Client: Which surface of the target does this minibinder cover? The target is a DUF1120 domain-containing protein from Burkholderiales.

Target sequence: MLACALATSLFGALPAHAAAPSASLYVRGSIGVPGCNVSTANDGVYDFGRIASSLIKPGTATTTLDSMEKSWTVSCDAQTFLGFTVIDNRSGTASLDRVNNFGLGNVNETGKIGYYTVQMKDGAVDGKSSYLYATPGTSSTASPSVYLGTNAQLGWAAGSNTQKAGKVFTATLAVTPTLAGSTTMGGPITDEVSLDGSLTLNFAFGL

Starting binder: RIRYEFSASPGNWDETAARFDREFARIAAALRTEAFKRALQEHPDETQARVRQLGEDLGAELGAPVHLSASLEN

Consultant: It covers exposed strand edges and the hydrophobic groove beside them. The binder's first strand pairs with the target's Gly197 to Phe203, its second pairs with Ser24 to Ser30, and its helices rest against the target's Leu25 to Val33. All structures and binding changes here are computed, with none measured.

Client: Taking the starting binder as the baseline, what about p.Ser69Asp/p.Leu72Phe/p.Glu73Lys? These second-strand residues contact the target's Arg28, Ala23/Leu25 and Ser24/Tyr26, respectively.

Consultant: The predicted effect is neutral, so the baseline stays. Asp69 forms a salt bridge with the target's Arg28, Phe72 trades Leu25 for Pro21, and Lys73 keeps the old contacts. Gains and losses may cancel.

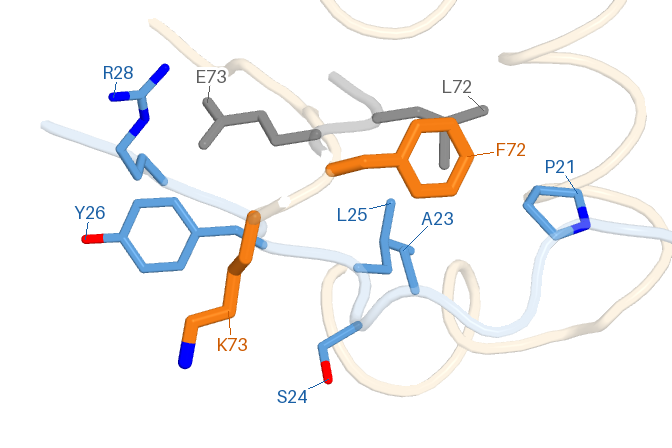
p.Leu72Phe/p.Glu73Lys near the target's Ala23, Leu25 and Tyr26, with old side chains gray, new ones orange and target residues blue. Only one of the repeated predictions is pictured each time, with dashes for its possible hydrogen bonds; a bond that most other predictions lack is treated as absent in the text.

Client: And p.Arg3Glu/p.Tyr4His/p.Phe20Met? Arg3 pairs with the target's backbone, Tyr4 occupies its pocket of Tyr46, Trp72, Val175, Leu199 and Leu201, and Phe20 covers its Gly29 to Ile31.

Consultant: This design underperforms badly in silico, with no reliable binding pose. Replacing large aromatics, especially with polar histidine in a hydrophobic pocket, may remove essential packing.

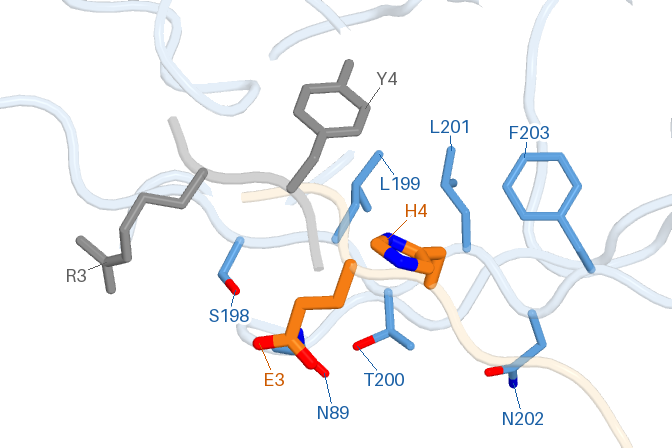
p.Arg3Glu/p.Tyr4His, overlaid on the baseline pose, near the target's Leu199 to Leu201.

Client: What does p.Ser7Glu/p.Ser69Thr do? Both serines pair with target strands, and Ser7 also hydrogen-bonds to the target's Asn202.

Consultant: Its predicted effect is negative. Backbone pairing survives, but Glu7 lies against the target's Thr200 without the Asn202 bond, a loss that may contribute.

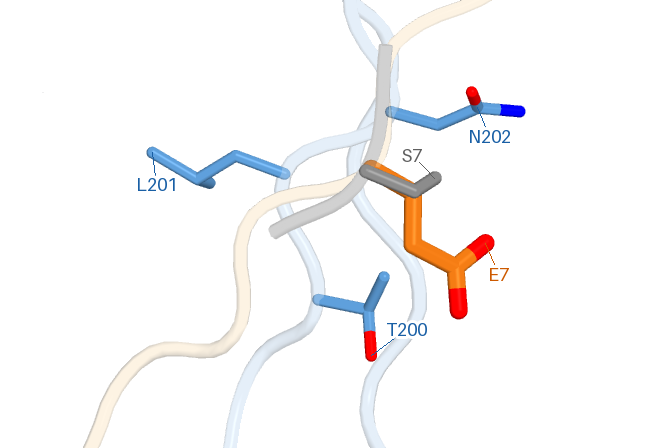
p.Ser7Glu beside the target's Thr200, Leu201 and Asn202.

Client: How about p.Phe6Tyr/p.Arg32Ile/p.His67Arg? Phe6 sits against the target's Val38, Trp72, Leu201 and Phe203, Arg32 grazes its Leu25, and His67 pairs with its Ser30.

Consultant: It outperforms in silico and becomes the baseline. Tyr6 retains the target's Val38 and Trp72, Ile32 settles against Leu25, and Arg67 keeps the backbone pairing. Isoleucine plausibly suits that leucine better than arginine does, but no substitution is isolated, and some contacts disappear, including Ser7's bond to the target's Asn202.

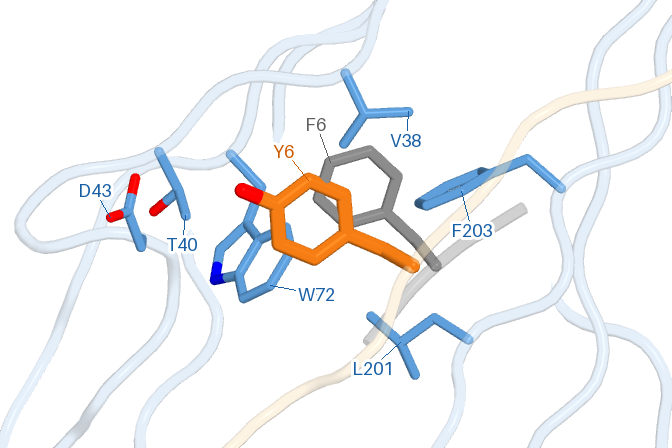
p.Phe6Tyr among the target's Val38, Trp72, Leu201 and Phe203.

Client: What of p.Ala17Arg/p.Gln41Arg, at helix positions with no steady target contact?

Consultant: The design underperforms in silico. Arg17 only brushes the target's Ile31 and Arg41 finds no lasting partner, so the contacts leave the decline unexplained.

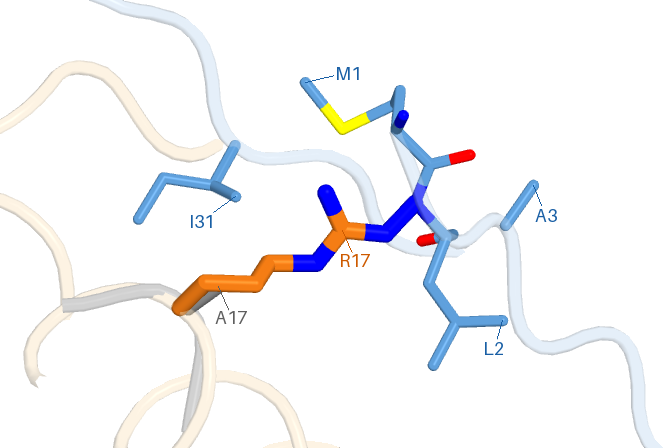
p.Ala17Arg near the target's Ile31.

Client: And p.Arg1Leu/p.Pro10Tyr? Arg1 forms a salt bridge with the target's Asp47, while Pro10 touches its Val33 and Phe205.

Consultant: Here the predicted effect is negative. Tyr10 adds the target's Pro34 and Gly206, but Leu1 cannot form the salt bridge. Losing that charge or proline's rigidity may outweigh the extra packing.

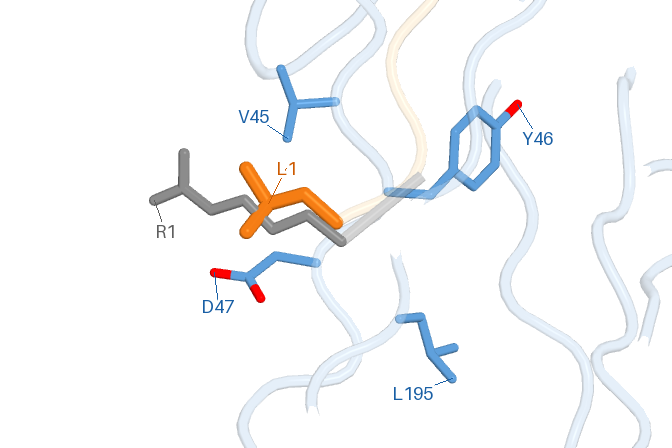
p.Arg1Leu beside the target's Val45 and Asp47.

Client: How does p.Ser7Tyr/p.Asp21Asn/p.Ser69Gly fare? The serines pair with the target's Leu201/Phe203 and Arg28, and Asp21 has no regular partner.

Consultant: It underperforms the baseline in silico. The pairing persists and Tyr7 reaches the target's Thr200, but flexible glycine may destabilize the binder's second strand.

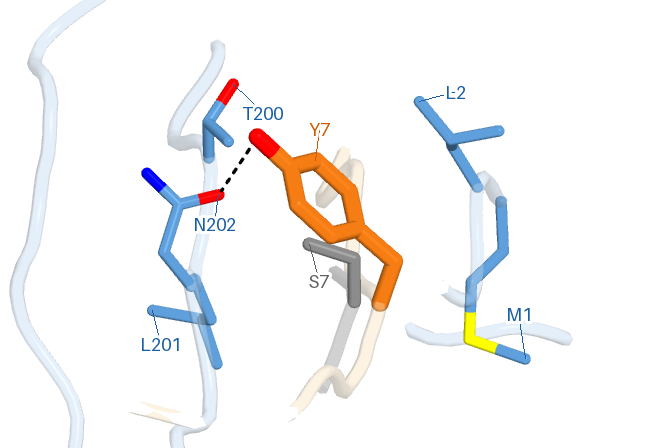
p.Ser7Tyr beside the target's Thr200 to Asn202.

Client: What about p.Leu40Tyr/p.Val66Ala/p.Leu72Lys? Leu40 skims the target's Leu25, Leu72 rests on it, and Val66 meets the target's Ile31.

Consultant: The predicted effect is strongly negative, and no dependable pose emerges. Small alanine and charged lysine probably cover those hydrophobic target residues poorly.

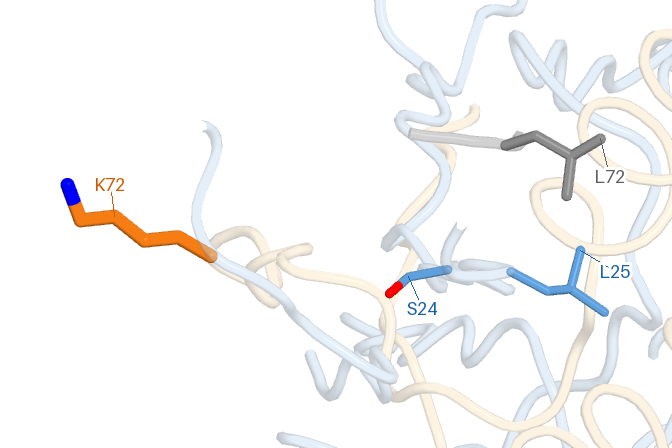
p.Leu72Lys, overlaid on the baseline pose, near the target's Ser24 and Leu25.

Client: And p.Arg19Gln/p.Phe20Leu/p.Glu73Asp? Arg19 touches the target's Leu207, Phe20 covers its Gly29 to Ile31, and Glu73 now has a salt bridge to its Arg28.

Consultant: In silico it underperforms by a wide margin, leaving the pose uncertain. Leucine may not replace a broad ring over the target's glycine, and shorter aspartate may struggle to reach Arg28.

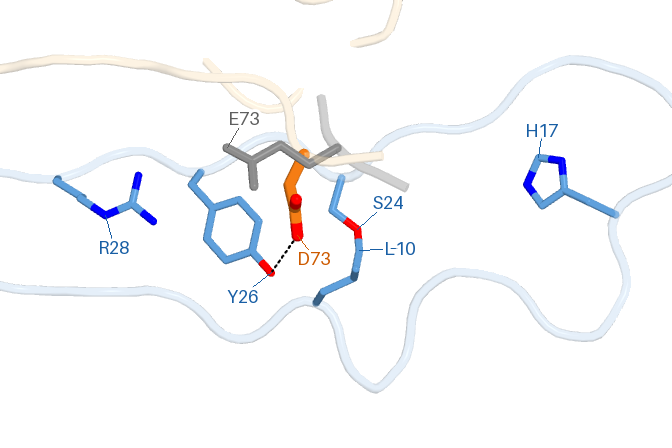
p.Glu73Asp near the target's Ser24, Tyr26 and Arg28.

Client: What happens with p.Ser7Asp/p.Phe24Ile? Ser7 pairs with the target's backbone, and Phe24 spans its Val27 to Gly29.

Consultant: There is a large negative predicted effect. Asp7 stays paired, but Ile24 hardly reaches the target's Gly29 and loses Val27 and Arg28. That stretch seems to need a flat ring, though aspartate is also a poor strand former.

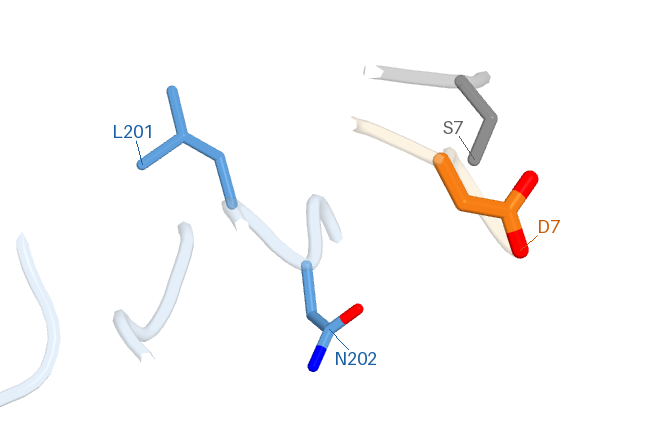
p.Ser7Asp beside the target's Leu201 and Asn202.

Client: How about p.Ile2Phe/p.Leu72Gln? Ile2 nestles among the target's Phe48, Leu104 and Tyr116, and Leu72 lies on its Leu25.

Consultant: That design underperforms severely in silico. Phe2 enters the pocket that held the binder's Tyr4, shifting the strand out of register, while Gln72 leaves the target's Leu25 for Ala23. The ring may be too bulky for isoleucine's site.

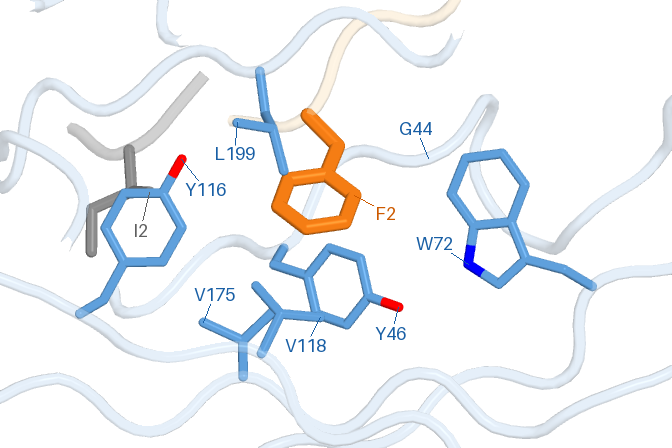
p.Ile2Phe among the target's Tyr46, Trp72 and Val175, with the old binder overlaid on the new pose.

Client: And p.Tyr6Asn/p.Ala64Val/p.Glu73Asp? Tyr6 contacts the target's Val38 and Trp72, Ala64 its Ile31, and Glu73 its Tyr26 and Arg28.

Consultant: The predicted effect is sharply negative, without a trustworthy pose. Small, polar asparagine likely leaves the groove underfilled, though the other substitutions may share the cost.

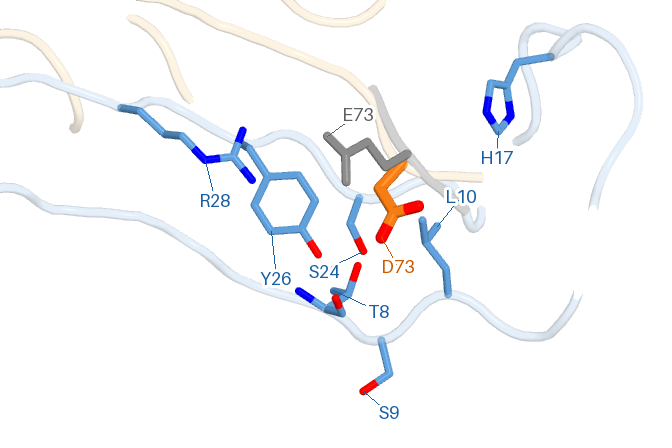
p.Glu73Asp, overlaid on the baseline pose, near the target's Tyr26 and Arg28.

Client: What of p.Tyr4Lys/p.Leu31Ile/p.Lys37Ile? Tyr4 fills the target's Trp72 pocket, Leu31 touches its Val27, and Lys37 hydrogen-bonds to its backbone at Pro21 and Ala23.

Consultant: It heavily underperforms in silico and has no convincing placement. Burying lysine's charge in that pocket would be costly, and Ile37's side chain cannot donate hydrogen bonds.

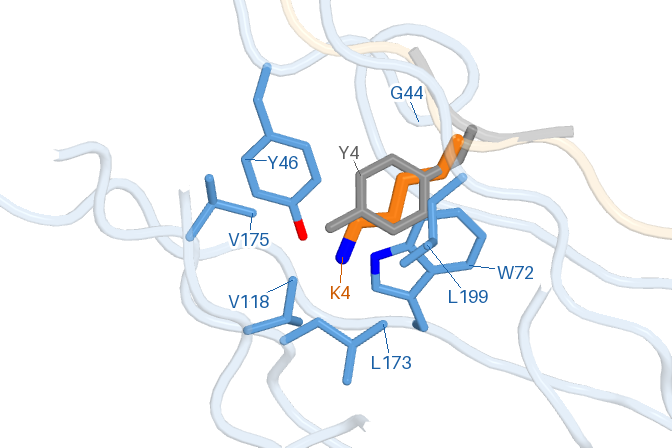
p.Tyr4Lys near the target's Tyr46, Trp72 and Leu199.

Client: How does p.Tyr6Met/p.Gln41Glu/p.Ala64Val do? Tyr6 lies on the target's Val38 and Trp72, Gln41 lacks a steady partner, and Ala64 meets the target's Ile31.

Consultant: Its predicted effect is very negative. Val64 keeps its contact and Glu41 gains none, but Met6 moves to the target's Cys36, Phe203 and Phe205 as the first strand slips. An aromatic at position 6 may help hold the register.

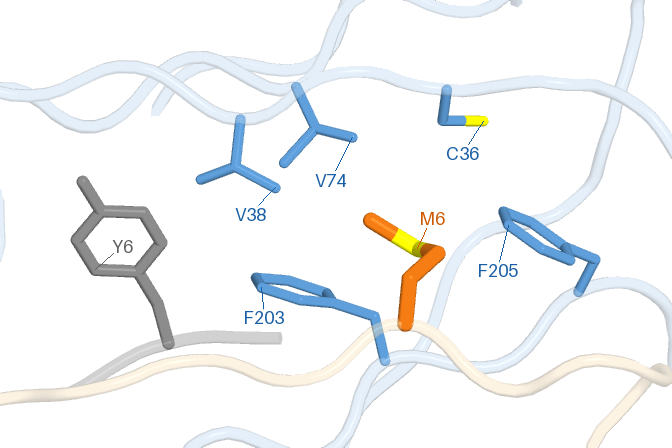
p.Tyr6Met near the target's Cys36, Phe203 and Phe205, with the old binder overlaid on the new pose.

Client: And p.Tyr4Trp/p.Pro10Ile/p.Leu62Ile? Tyr4 occupies the target's Trp72 pocket, Pro10 touches its Val33 and Phe205, and Leu62 grazes its Ile31, Phe81 and Leu207.

Consultant: This one underperforms in silico. Trp4 reaches the target's Val118, Leu148 and Leu173 but loses Val175 and the backbone-to-backbone bond with Gly44. Ile10 loses the target's Phe205, while Ile62 changes little. Tryptophan may fit awkwardly, or the proline may be missed.

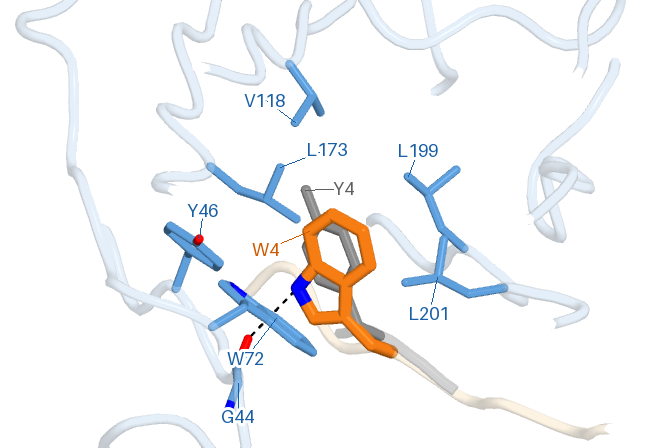
p.Tyr4Trp among the target's Gly44, Trp72, Val118 and Leu173.

Client: What about p.Ser7Ala/p.Gln41His? Ser7 pairs with the target's Leu201 and Phe203, and Gln41 makes no lasting contact.

Consultant: The predicted effect is negative. Ala7 stays paired and His41 meets the target's Pro21, while the binder's Ile32 comes off the target's Leu25. The contacts offer no clear cause.

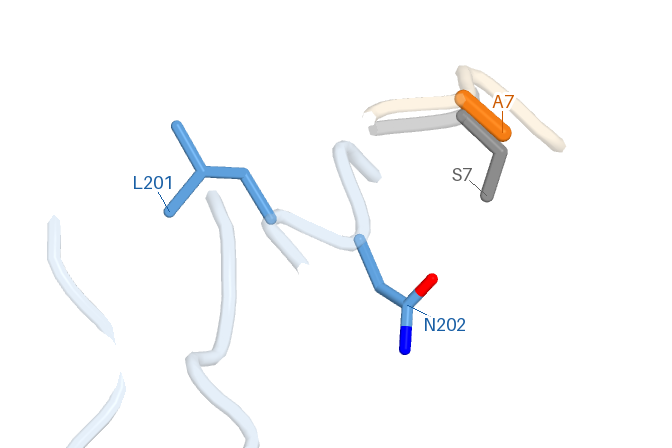
p.Ser7Ala beside the target's Leu201 and Asn202.

Client: And p.Tyr4Phe/p.Arg67Met? Tyr4 sits in the target's Trp72 pocket, and Arg67 pairs with its Ser30.

Consultant: It outperforms in silico and becomes the baseline. Phe4 keeps the backbone bond to the target's Gly44 and adds Tyr116, Val118 and Leu173. Met67 pairs as before, while Arg1's salt bridge and Ile32's packing lapse. Shedding a buried hydroxyl plausibly suits this hydrophobic pocket, though methionine may contribute too.

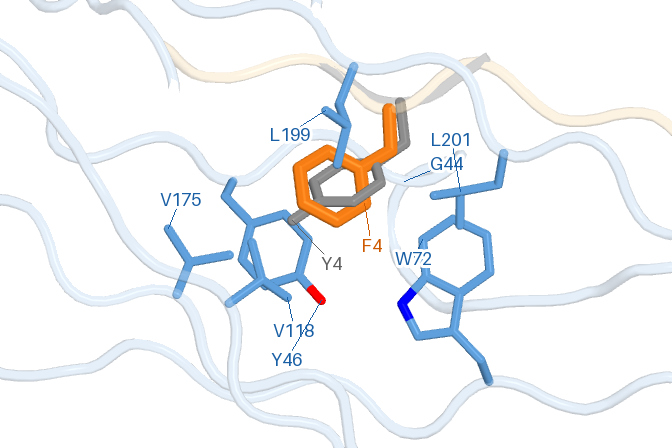
p.Tyr4Phe among the target's Tyr46, Trp72, Val118 and Leu201.

Client: Which design is best overall?

Consultant: That one, carrying p.Tyr4Phe/p.Phe6Tyr/p.Arg32Ile/p.His67Met relative to the start. It far outperforms the starting binder in silico, and its interface is confidently modelled.

Final binder: RIRFEYSASPGNWDETAARFDREFARIAAALITEAFKRALQEHPDETQARVRQLGEDLGAELGAPVMLSASLEN

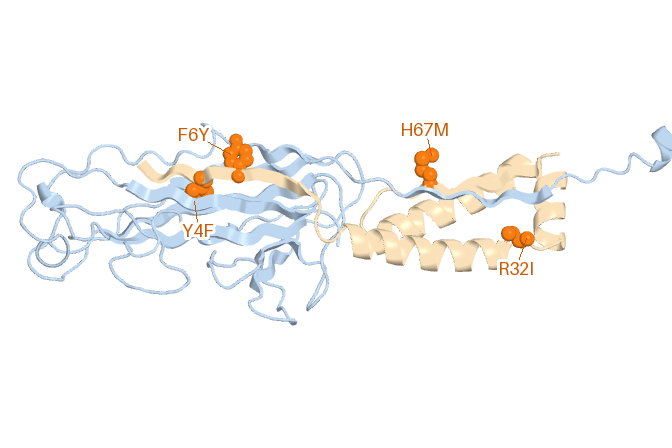
The final complex, with target pale blue, binder pale orange and side chains that differ from the start as orange spheres.

Client: So what does this target want from a binder?

Consultant: The predictions favor strands paired in register along both target edges, with hydrophobic side chains filling the groove. On the binder, that means isoleucine at 2, phenylalanine at 4 and an aromatic at 6. They also favor Phe20 and Phe24 over the target's Val27 to Ile31, Val66 on its Ile31, Leu72 on its Leu25, and Glu73 within reach of its Arg28. The binder's Ser7 and Pro10 seem worth keeping.

Since the substitutions come in groups, each preference is an inference. The predictions argue against polar, charged or oversized residues at binder position 4, extra bulk at 2, and losing the rings at 6, 20 or 24.